A phenylalanine wedged between two prolines sits on a loop of this target, a Bet v I/major latex protein domain-containing protein from Sordariomycetes. The binder being designed against it was a 112-residue nanobody. Every structure and binding effect described here was predicted by computer, and none was measured.

Target sequence: MARTLVHKEVQSLHHQVQKVWSIISKFEAVHTWAPSVSKCIVEGEGVGAVRTVTESGITFQERLQVLEPESHTIGYRILDPTPFPMTGFHGTIHLEQNGVDETIVTWTADAESIDQQGLAIISPVMSEFIKKSISGLEETLSKS

Starting nanobody: EVQLVESGGGLVQAGGSLRLSCVASGIGSNIDNMAWYRQPPGNERDWVATIIGEALFYADSVKGRFTVSRDNAKNTLYLQMNSLEPEDTATYYCWDFFRNIWGQGTLVTVSS

In silico complex, binder last:
């Protein structure tokens, strides 16, 4: 049961990993730094919590799957019903300290089931969302 | 049954403009999750643009020249094509990717 890669983004932020982590680890607060997200309401805490997000006018639910402070890794899954032409979506953000004041952000989106035409639709969607969100993260970090 | 019908194709000179329409009909039809594809002569279908919710996405080759819009009252998706180039010559299709339904296509020919 191989998962299909939808998009992987690797970018460098000129901030220490703990600063970056302090923002992205707050599952309930994604709307404060990801500019495409206009609303976020969360139920529960920690792994298993579910957020209802509105992203570019589309409302759907995500469940927190992974929260690993020691490896600076957060993972989430889109719950059914999904508005996207795929099933079993999972997003993962992983941070690594690189030097004194640099963090490497790796953001991976993959799916359990998606065909070639669905991939052509969703890959640019995920790429744009992730790139805009990392830019919003940088902007948020610069203002703190 | 849901059907999609494209229209608005034709012959246009380079630099010109065309607006394509895709009308959805049938019980349960809508234009919420749609894409435009094009098939150049002798080639496979290439992705052009997507509308999903309020979000719009475009292939790099058409960014800044093509615009997707919709009119929910008419159940119609539009593709406004400006600054057309000969490489835009293709049969253009709309696709309801949630229901996996394609239209029959409309031919656009751009002459130099």
């Amino acid at each position: 049961m191989a998962r299909t890669l939808v998009h992987k983004e690797v970018q460098s932020l000129h901030h220490q990993v703990q600063k970056v982590w302090s923002i992205i680890s707050k599952f309930e607060a994604v709307h404060t730094w990801a500019p495409s997200v206009s609303k976020c309401i969360v139920e529960g805490e920690g792994v298993g919590a579910v957020r209802t997000v509105t992203e570019s006018g589309i409302t759907f639910q995500e469940r927190l799957q992974v929260l690993e402070p020691e490896s600076h890794t957060i993972g989430y899954r889109i719950l059914d019903p999904t508005p996207f032409p795929m099933t079993g979506f999972h997003g993962t953000i992983h941070l690594e300290q690189n030097g004194v004041d640099e963090t490497i952000v790796t953001w991976t989106a993959d799916a359990e089931s998606i065909d070639q035409q669905g991939l052509a639709i969703i890959s640019p969607v995920m790429s744009e969302f992730i790139k805009k969100s990392i830019s919003g993260l940088e902007e948020t970090l610069s203002k703190s | 049954e849901v059907q999609l019908v494209e229209s608005g194709g034709g012959l246009v000179q380079a630099g010109g403009s065309l607006r394509l329409s895709c009308v959805a009909s049938g019980i349960g039809s809508n234009i919420d999750n749609m894409a435009w594809y094009r098939q150049p002569p002798g080639n496979e279908r290439d992705w052009v643009a997507t509308i999903i919710g309020e979000a719009l996405f475009y292939a790099d080759s058409v960014k800044g020249r093509f615009t997707v819009s919709r009119d929910n009252a008419k159940n119609t998706l539009y593709l406004q094509m400006n600054s057309l180039e000969p490489e835009d010559t293709a049969t253009y299709y709309c696709w309801d990717f949630f229901r996996n339904i394609w239209g029959q296509g409309t031919l656009v020919t751009v002459s130099s």

Residues are numbered straight along each chain, not by an antibody scheme. Each mutant was built on, and compared with, the best design so far, called the template. The starting nanobody had no reliable modelled position on the target.

The first mutant was Ala35→Tyr/Phe57→His, in the binder's CDR1 and CDR2 loops. Neither original residue had contacts that could be trusted. What this pair did to predicted binding, relative to the template, was reduce it. The mutant could not be placed reliably either, so no contacts explained the loss.

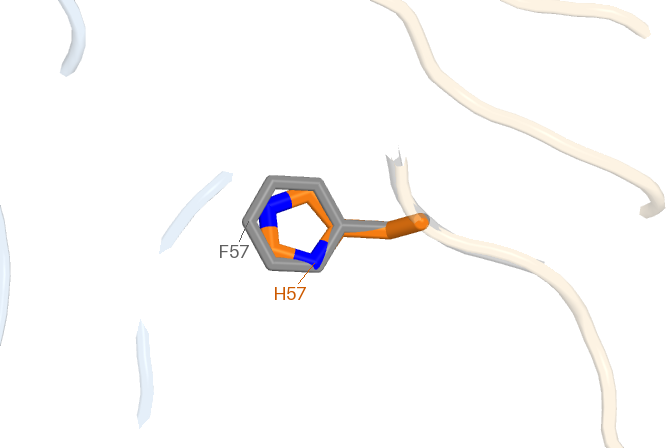
Phe57→His, with the old binder laid onto the new pose and no target residue near enough to draw; close-ups show the old side chain in gray, the new one in orange and target residues in blue. Here and below, any dashes link polar atoms that lie close in one sampled model; a bond that most other predictions lack is treated as absent in the text.

Phe57→Met/Phe97→Trp put a flexible chain in CDR2 and a larger ring in CDR3, again at positions with no known partners. The takeaway was that predicted binding deteriorated. With the placement still uncertain, the cause remained open, and the starting sequence stayed as the template.

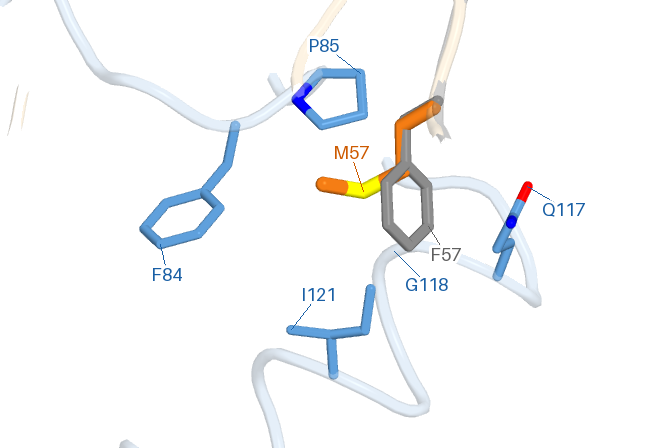
Phe57→Met, with the old binder laid onto the new pose, near target Phe84, Pro85, Gln117 and Ile121.

Glu54→Leu/Phe98→Leu replaced an acid in CDR2 and a ring in CDR3, neither with established contacts. When the binder took on these mutations, the result was a large predicted improvement in binding. It now had a well-defined pose. Leu54 lay against target Ser56 and Gly57, its backbone hydrogen-bonded to that of Ser56, while Leu98 rested on target Pro83 and Phe84. Each leucine had found a target loop, which plausibly helped settle the nanobody, though neither could be credited alone. This mutant became the template.

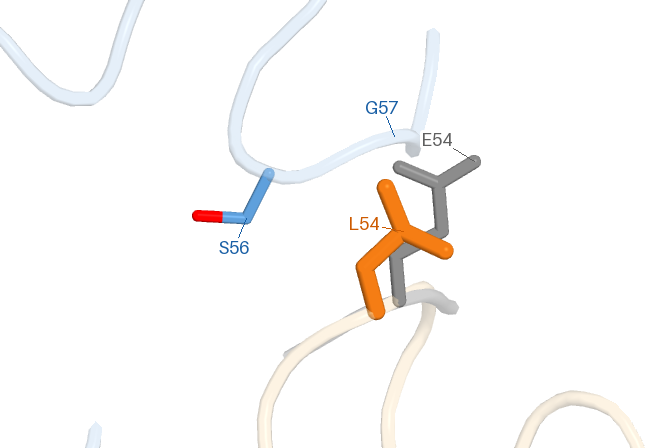
Glu54→Leu beside target Ser56 and Gly57.

Gly53→Asp/Leu54→Gly/Leu98→Lys changed a glycine that grazed target Ser56 and Ile58, along with the leucines on the target's Ser56 and Phe84 loops. In summary, it was a large predicted setback, and the defined pose disappeared. Lost leucine packing or crowding at position 53 could have been responsible.

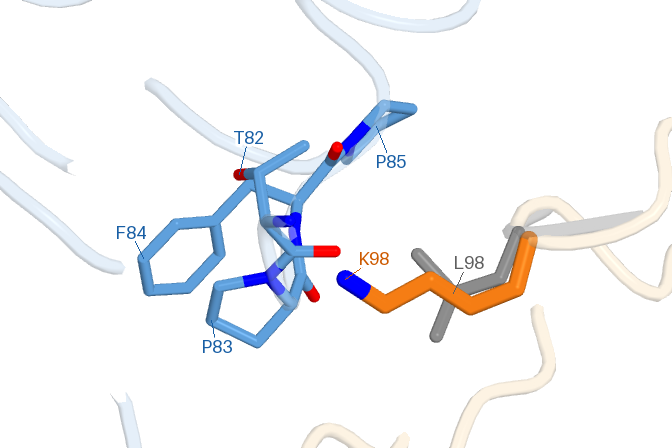
Leu98→Lys, laid onto the template's pose, with target Thr82, Pro83, Phe84 and Pro85.

In Ala35→Tyr/Phe97→Leu, both original residues faced Ile121 on a target helix. Ala35 just reached it, while Phe97 lay against both it and target Pro85. Predicted affinity afterward stood far below the template's, with no dependable pose. Tyrosine may have been too big for the alanine's space, or leucine too small to bridge loop and helix as the ring had.

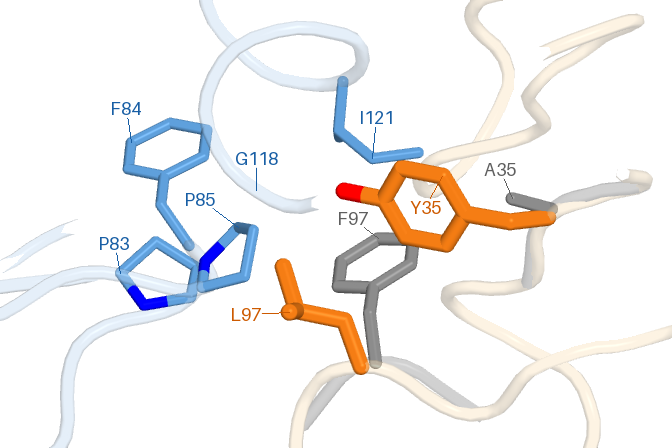
Ala35→Tyr/Phe97→Leu, laid onto the template's pose, near target Pro83, Phe84, Pro85 and Ile121.

Ile52→Phe/Leu54→Gly/Leu98→Phe enlarged a residue that sat on target Ile58 and Phe84, removed the side chain beside target Ser56 and Gly57, and restored the original ring where Leu98 met target Pro83 and Phe84. The computed effect on affinity was strongly detrimental, and the binder could no longer be placed. Both leucines that had arrived with the pose were gone, so the ring at 52 was not necessarily to blame.

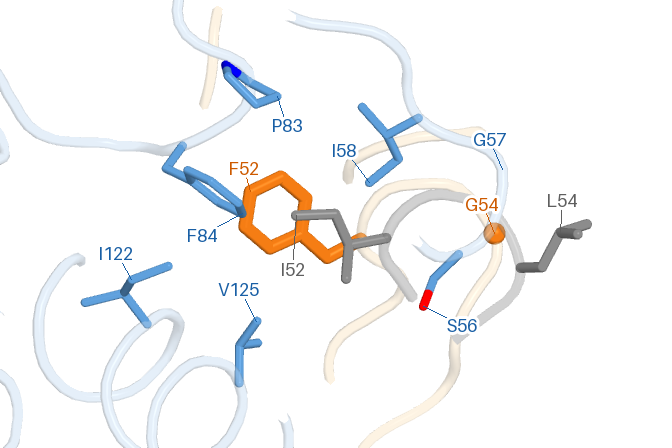
Ile52→Phe/Leu54→Gly, laid onto the template's pose, near target Ser56, Ile58, Phe84 and Val125.

Gly53→Asn/Phe97→Leu/Leu98→Tyr added a side chain near target Ser56 and Ile58 and altered the CDR3 pair covering target Pro83, Phe84, Pro85 and Ile121. What it did to modelled binding was reduce it sharply, leaving no trustworthy contacts. Giving up Gly53 and putting leucine at 97 had each accompanied an earlier loss, which made both suspects without isolating either.

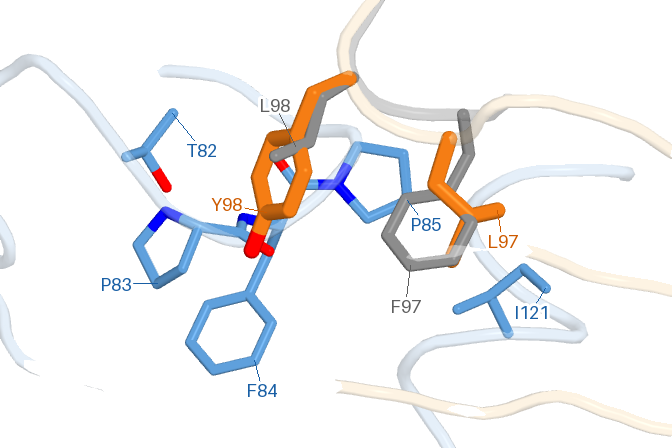
Phe97→Leu/Leu98→Tyr, laid onto the template's pose, with target Thr82 through Pro85 and Ile121.

Ile52→Met/Leu54→Gly/Leu98→Met put methionines in place of the branched residues that shared target Phe84, and glycine in place of the leucine on target Ser56 and Gly57. Here the takeaway was that predicted binding deteriorated badly. No clear pose survived. Methionine has a mobile side chain and glycine a mobile backbone, so the binding surface may have become too loose.

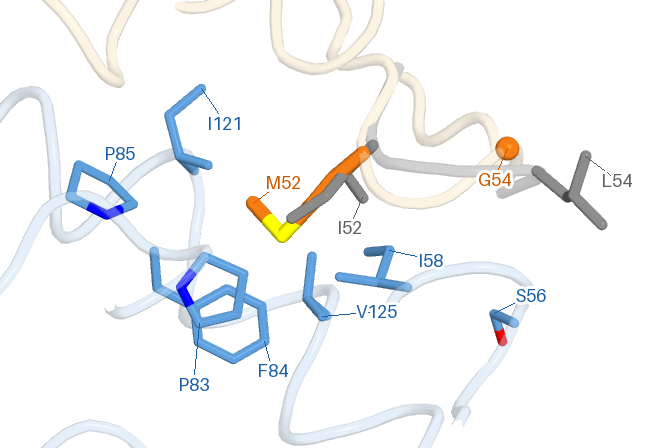
Ile52→Met/Leu54→Gly, laid onto the template's pose, near target Ser56, Ile58, Phe84 and Ile121.

Leu54→Gly/Phe57→Met/Leu98→Lys replaced the two loop-facing leucines and also Phe57, which lay along the target helix at Pro124, Val125 and Glu128. With these on board, the expected result was a large loss of binding. The binder's position again became uncertain. Leu54→Gly was a recurring feature of these losses, perhaps because it loosened the backbone that bonded to target Ser56.

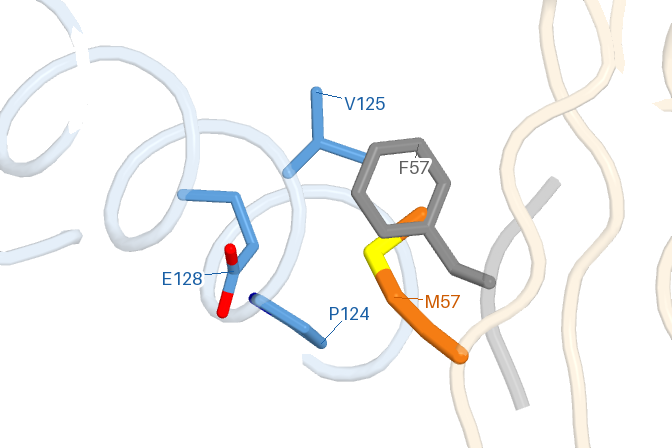
Phe57→Met with target Pro124, Val125 and Glu128.

Ile52→Tyr/Leu54→Asp/Leu98→Arg brought polar groups to three hydrophobic positions, which between them touched target Ser56, Gly57, Ile58, Pro83 and Phe84. The prediction, in short, was an improvement, and this became the template.

Tyr52 kept the isoleucine's partners, target Ile58 and Phe84, extended to Ser56 and Val125, and formed a hydrogen bond with Glu55. A ring tipped with a hydroxyl seemed well suited to a greasy patch with an acid at its edge. Asp54 preserved the backbone bond to target Ser56, while Arg98 only brushed target Thr82, so neither leucine was indispensable in this setting. Elsewhere, binder Asn33 gained a hydrogen bond to the backbone of target Pro83, and binder Trp95 settled against target Pro85. The tyrosine was the likeliest source of the gain, though it was not tested alone.

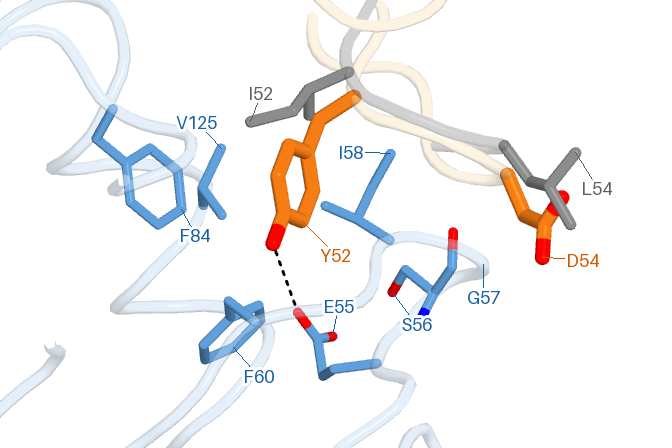
Ile52→Tyr/Leu54→Asp among target Glu55, Ser56, Ile58, Phe60, Phe84 and Val125.

Gly53→Leu/Asp54→Glu added bulk where glycine skimmed target Ser56 and Ile58, and lengthened the acid bonded through its backbone to Ser56. Computed affinity ended up far below that of the template, and the pose was no longer credible. A third replacement for Gly53 had now accompanied a loss, suggesting that this turn needed glycine's small size or unusual backbone angles. Glutamate at 54, also present in the starting design, may have contributed.

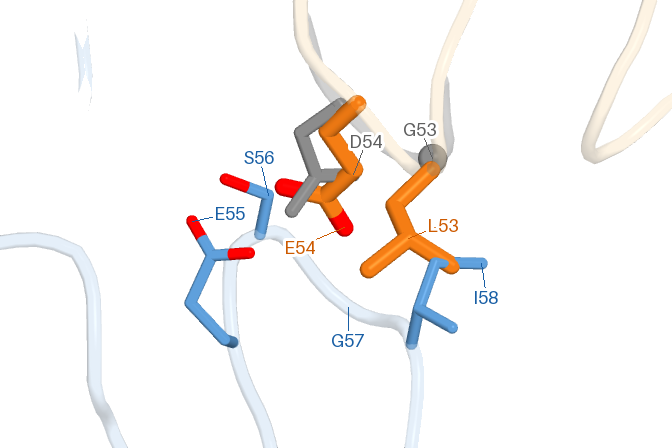
Gly53→Leu/Asp54→Glu, laid onto the template's pose, with target Glu55 through Ile58.

Tyr52→Met/Phe57→Met/Trp95→Pro exchanged three aromatics: the tyrosine bonded to target Glu55, the phenylalanine on the target helix, and the tryptophan against target Pro85, Gln117 and Ile121. The effect on predicted affinity was severely detrimental, with no reliable placement. Methionine could not reproduce the hydroxyl's hydrogen bond, and proline may have distorted the base of CDR3.

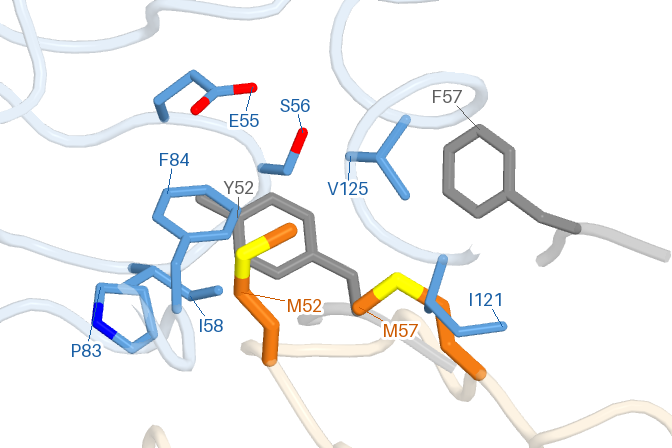
Tyr52→Met/Phe57→Met near target Glu55, Ile58, Phe84, Ile121 and Val125.

Thr50→Met/Gly53→Met/Phe97→Glu altered two residues resting on target Ile121, plus the glycine near target Ser56 and Ile58. What the trio did to expected binding was weaken it greatly. The nanobody adopted a different pose, with Met50 on target Pro85, Met53 just reaching target Ile121, and Glu97 against target Ile58 and Pro83. Extra bulk in CDR2 and a charge facing a hydrophobic surface probably made the earlier arrangement unfavorable.

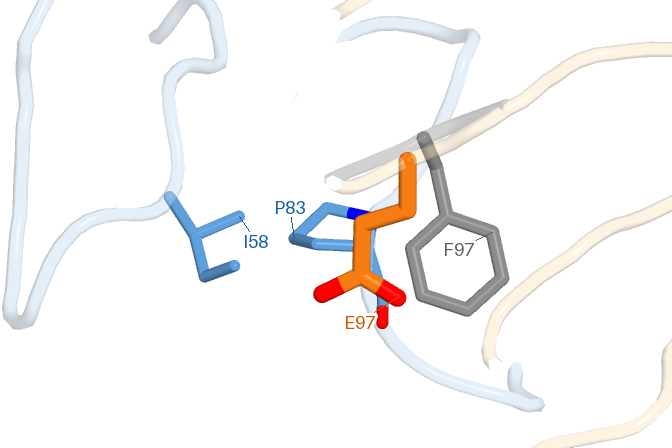
Phe97→Glu, with the old binder laid onto the new pose, beside target Ile58 and Pro83.

Asp54→Gly/Ala55→Ile changed the backbone partner of target Ser56 and a neighbor with no consistent contact. The upshot was that modelled binding deteriorated steeply. Gly54 lost its hold on the target, and Ile55 only grazed Ser56. The changes spread: binder Asn33 lost its bond to target Pro83, Thr50 came off target Ile121 and Tyr52 off target Ser56, although Ala35 gained packing against Ile121. A backbone hydrogen bond needs no particular side chain, but it may depend on the stiffness that a side chain provides.

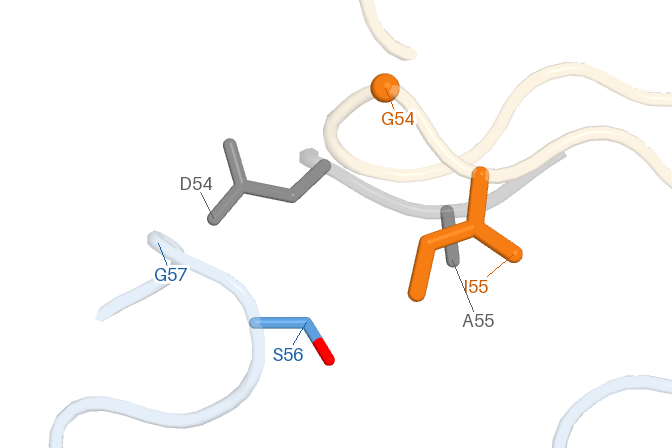
Asp54→Gly/Ala55→Ile beside target Ser56 and Gly57.

Asp54→Leu/Trp95→Leu returned leucine to the position on target Ser56 and shrank the residue lying against target Pro85, Gln117 and Ile121. Predicted affinity now stood above the template's, and both mutations were carried forward.

Leu54 kept the backbone bond and again covered target Gly57 as well as Ser56. Leu95 made only glancing contact with target Gln117 and Ile121, but binder Ala35 now pressed against Ile121, and binder Thr50 hydrogen-bonded to that residue's backbone. Removing the bulky tryptophan may have let the nanobody sit more snugly on the helix, though the added packing at 54 could also have explained the gain.

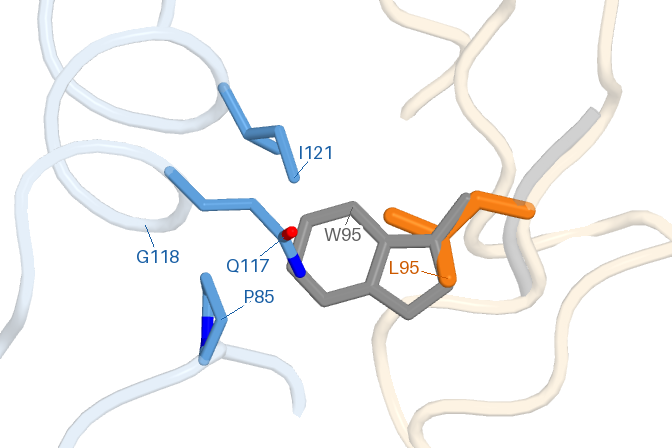
Trp95→Leu with target Pro85, Gln117, Gly118 and Ile121.

Phe57→Met/Phe97→Tyr changed the ring on target Pro124, Val125 and Glu128 and the ring on target Pro85 and Ile121. Essentially no effect on affinity was predicted, and the template was kept. Both new side chains retained the old partners. Binder Thr50 picked up target Val125, while Asn33 lost its bond to target Pro83. Methionine at 57 was tolerated here, hinting that earlier losses involving it owed more to the accompanying mutations.

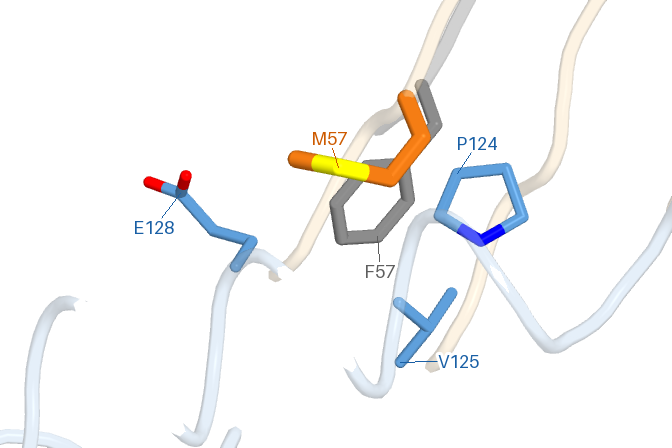
Phe57→Met alongside target Pro124, Val125 and Glu128.

The best design overall carried Ile52→Tyr/Glu54→Leu/Trp95→Leu/Phe98→Arg. It was predicted to bind far better than the starting nanobody, with a confidently modelled interface.

Final sequence: EVQLVESGGGLVQAGGSLRLSCVASGIGSNIDNMAWYRQPPGNERDWVATIYGLALFYADSVKGRFTVSRDNAKNTLYLQMNSLEPEDTATYYCLDFRRNIWGQGTLVTVSS

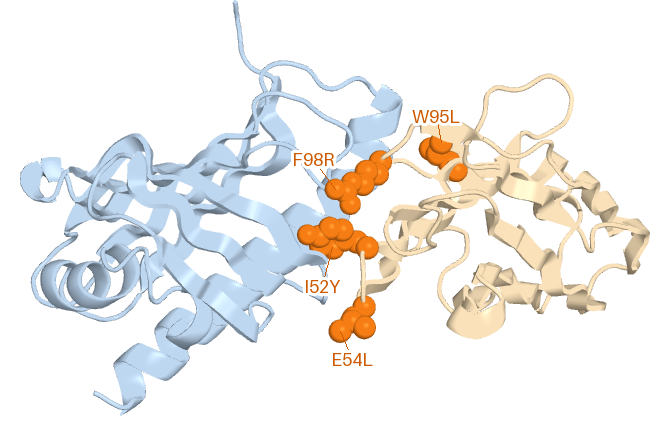
The whole final complex, with the target in pale blue, the binder in pale orange and side chains that differ from the start as orange spheres.

What the predictions favored against this target was a mostly hydrophobic face spanning two loops and a helix, secured by hydrogen bonds that went largely to the target's backbone. In CDR2, that meant tyrosine at 52 to cover target Ile58 and Phe84 while reaching Glu55, glycine at 53, and leucine or aspartate at 54 to pair with the backbone of target Ser56. An aromatic ring at 97, either phenylalanine or tyrosine, bridged target Pro85 and Ile121. Binder Asp32 rested on target Ile58 and Asn33 bonded to target Pro83, while position 98 needed no close contact in the final design.

Around target Ile121, the favored side chains were modest in size: Ala35, Thr50 and Leu95. Farther along the helix, binder position 57 accepted phenylalanine or methionine. The framework also took part, although these residues were never varied: Tyr37 bonded to the backbone of target Gln117, Trp102 lay against the same glutamine, and Trp47 covered target Ala120, Ile121 and Pro124.

The predictions disfavored mutants with glycine at 54, a side chain at 53, extra bulk at 35 or 50, proline at 95, or leucine or glutamate at 97. All of these were tried alongside other mutations, so the firmest warnings were the ones that recurred most: keep the glycine at 53, and avoid one at 54.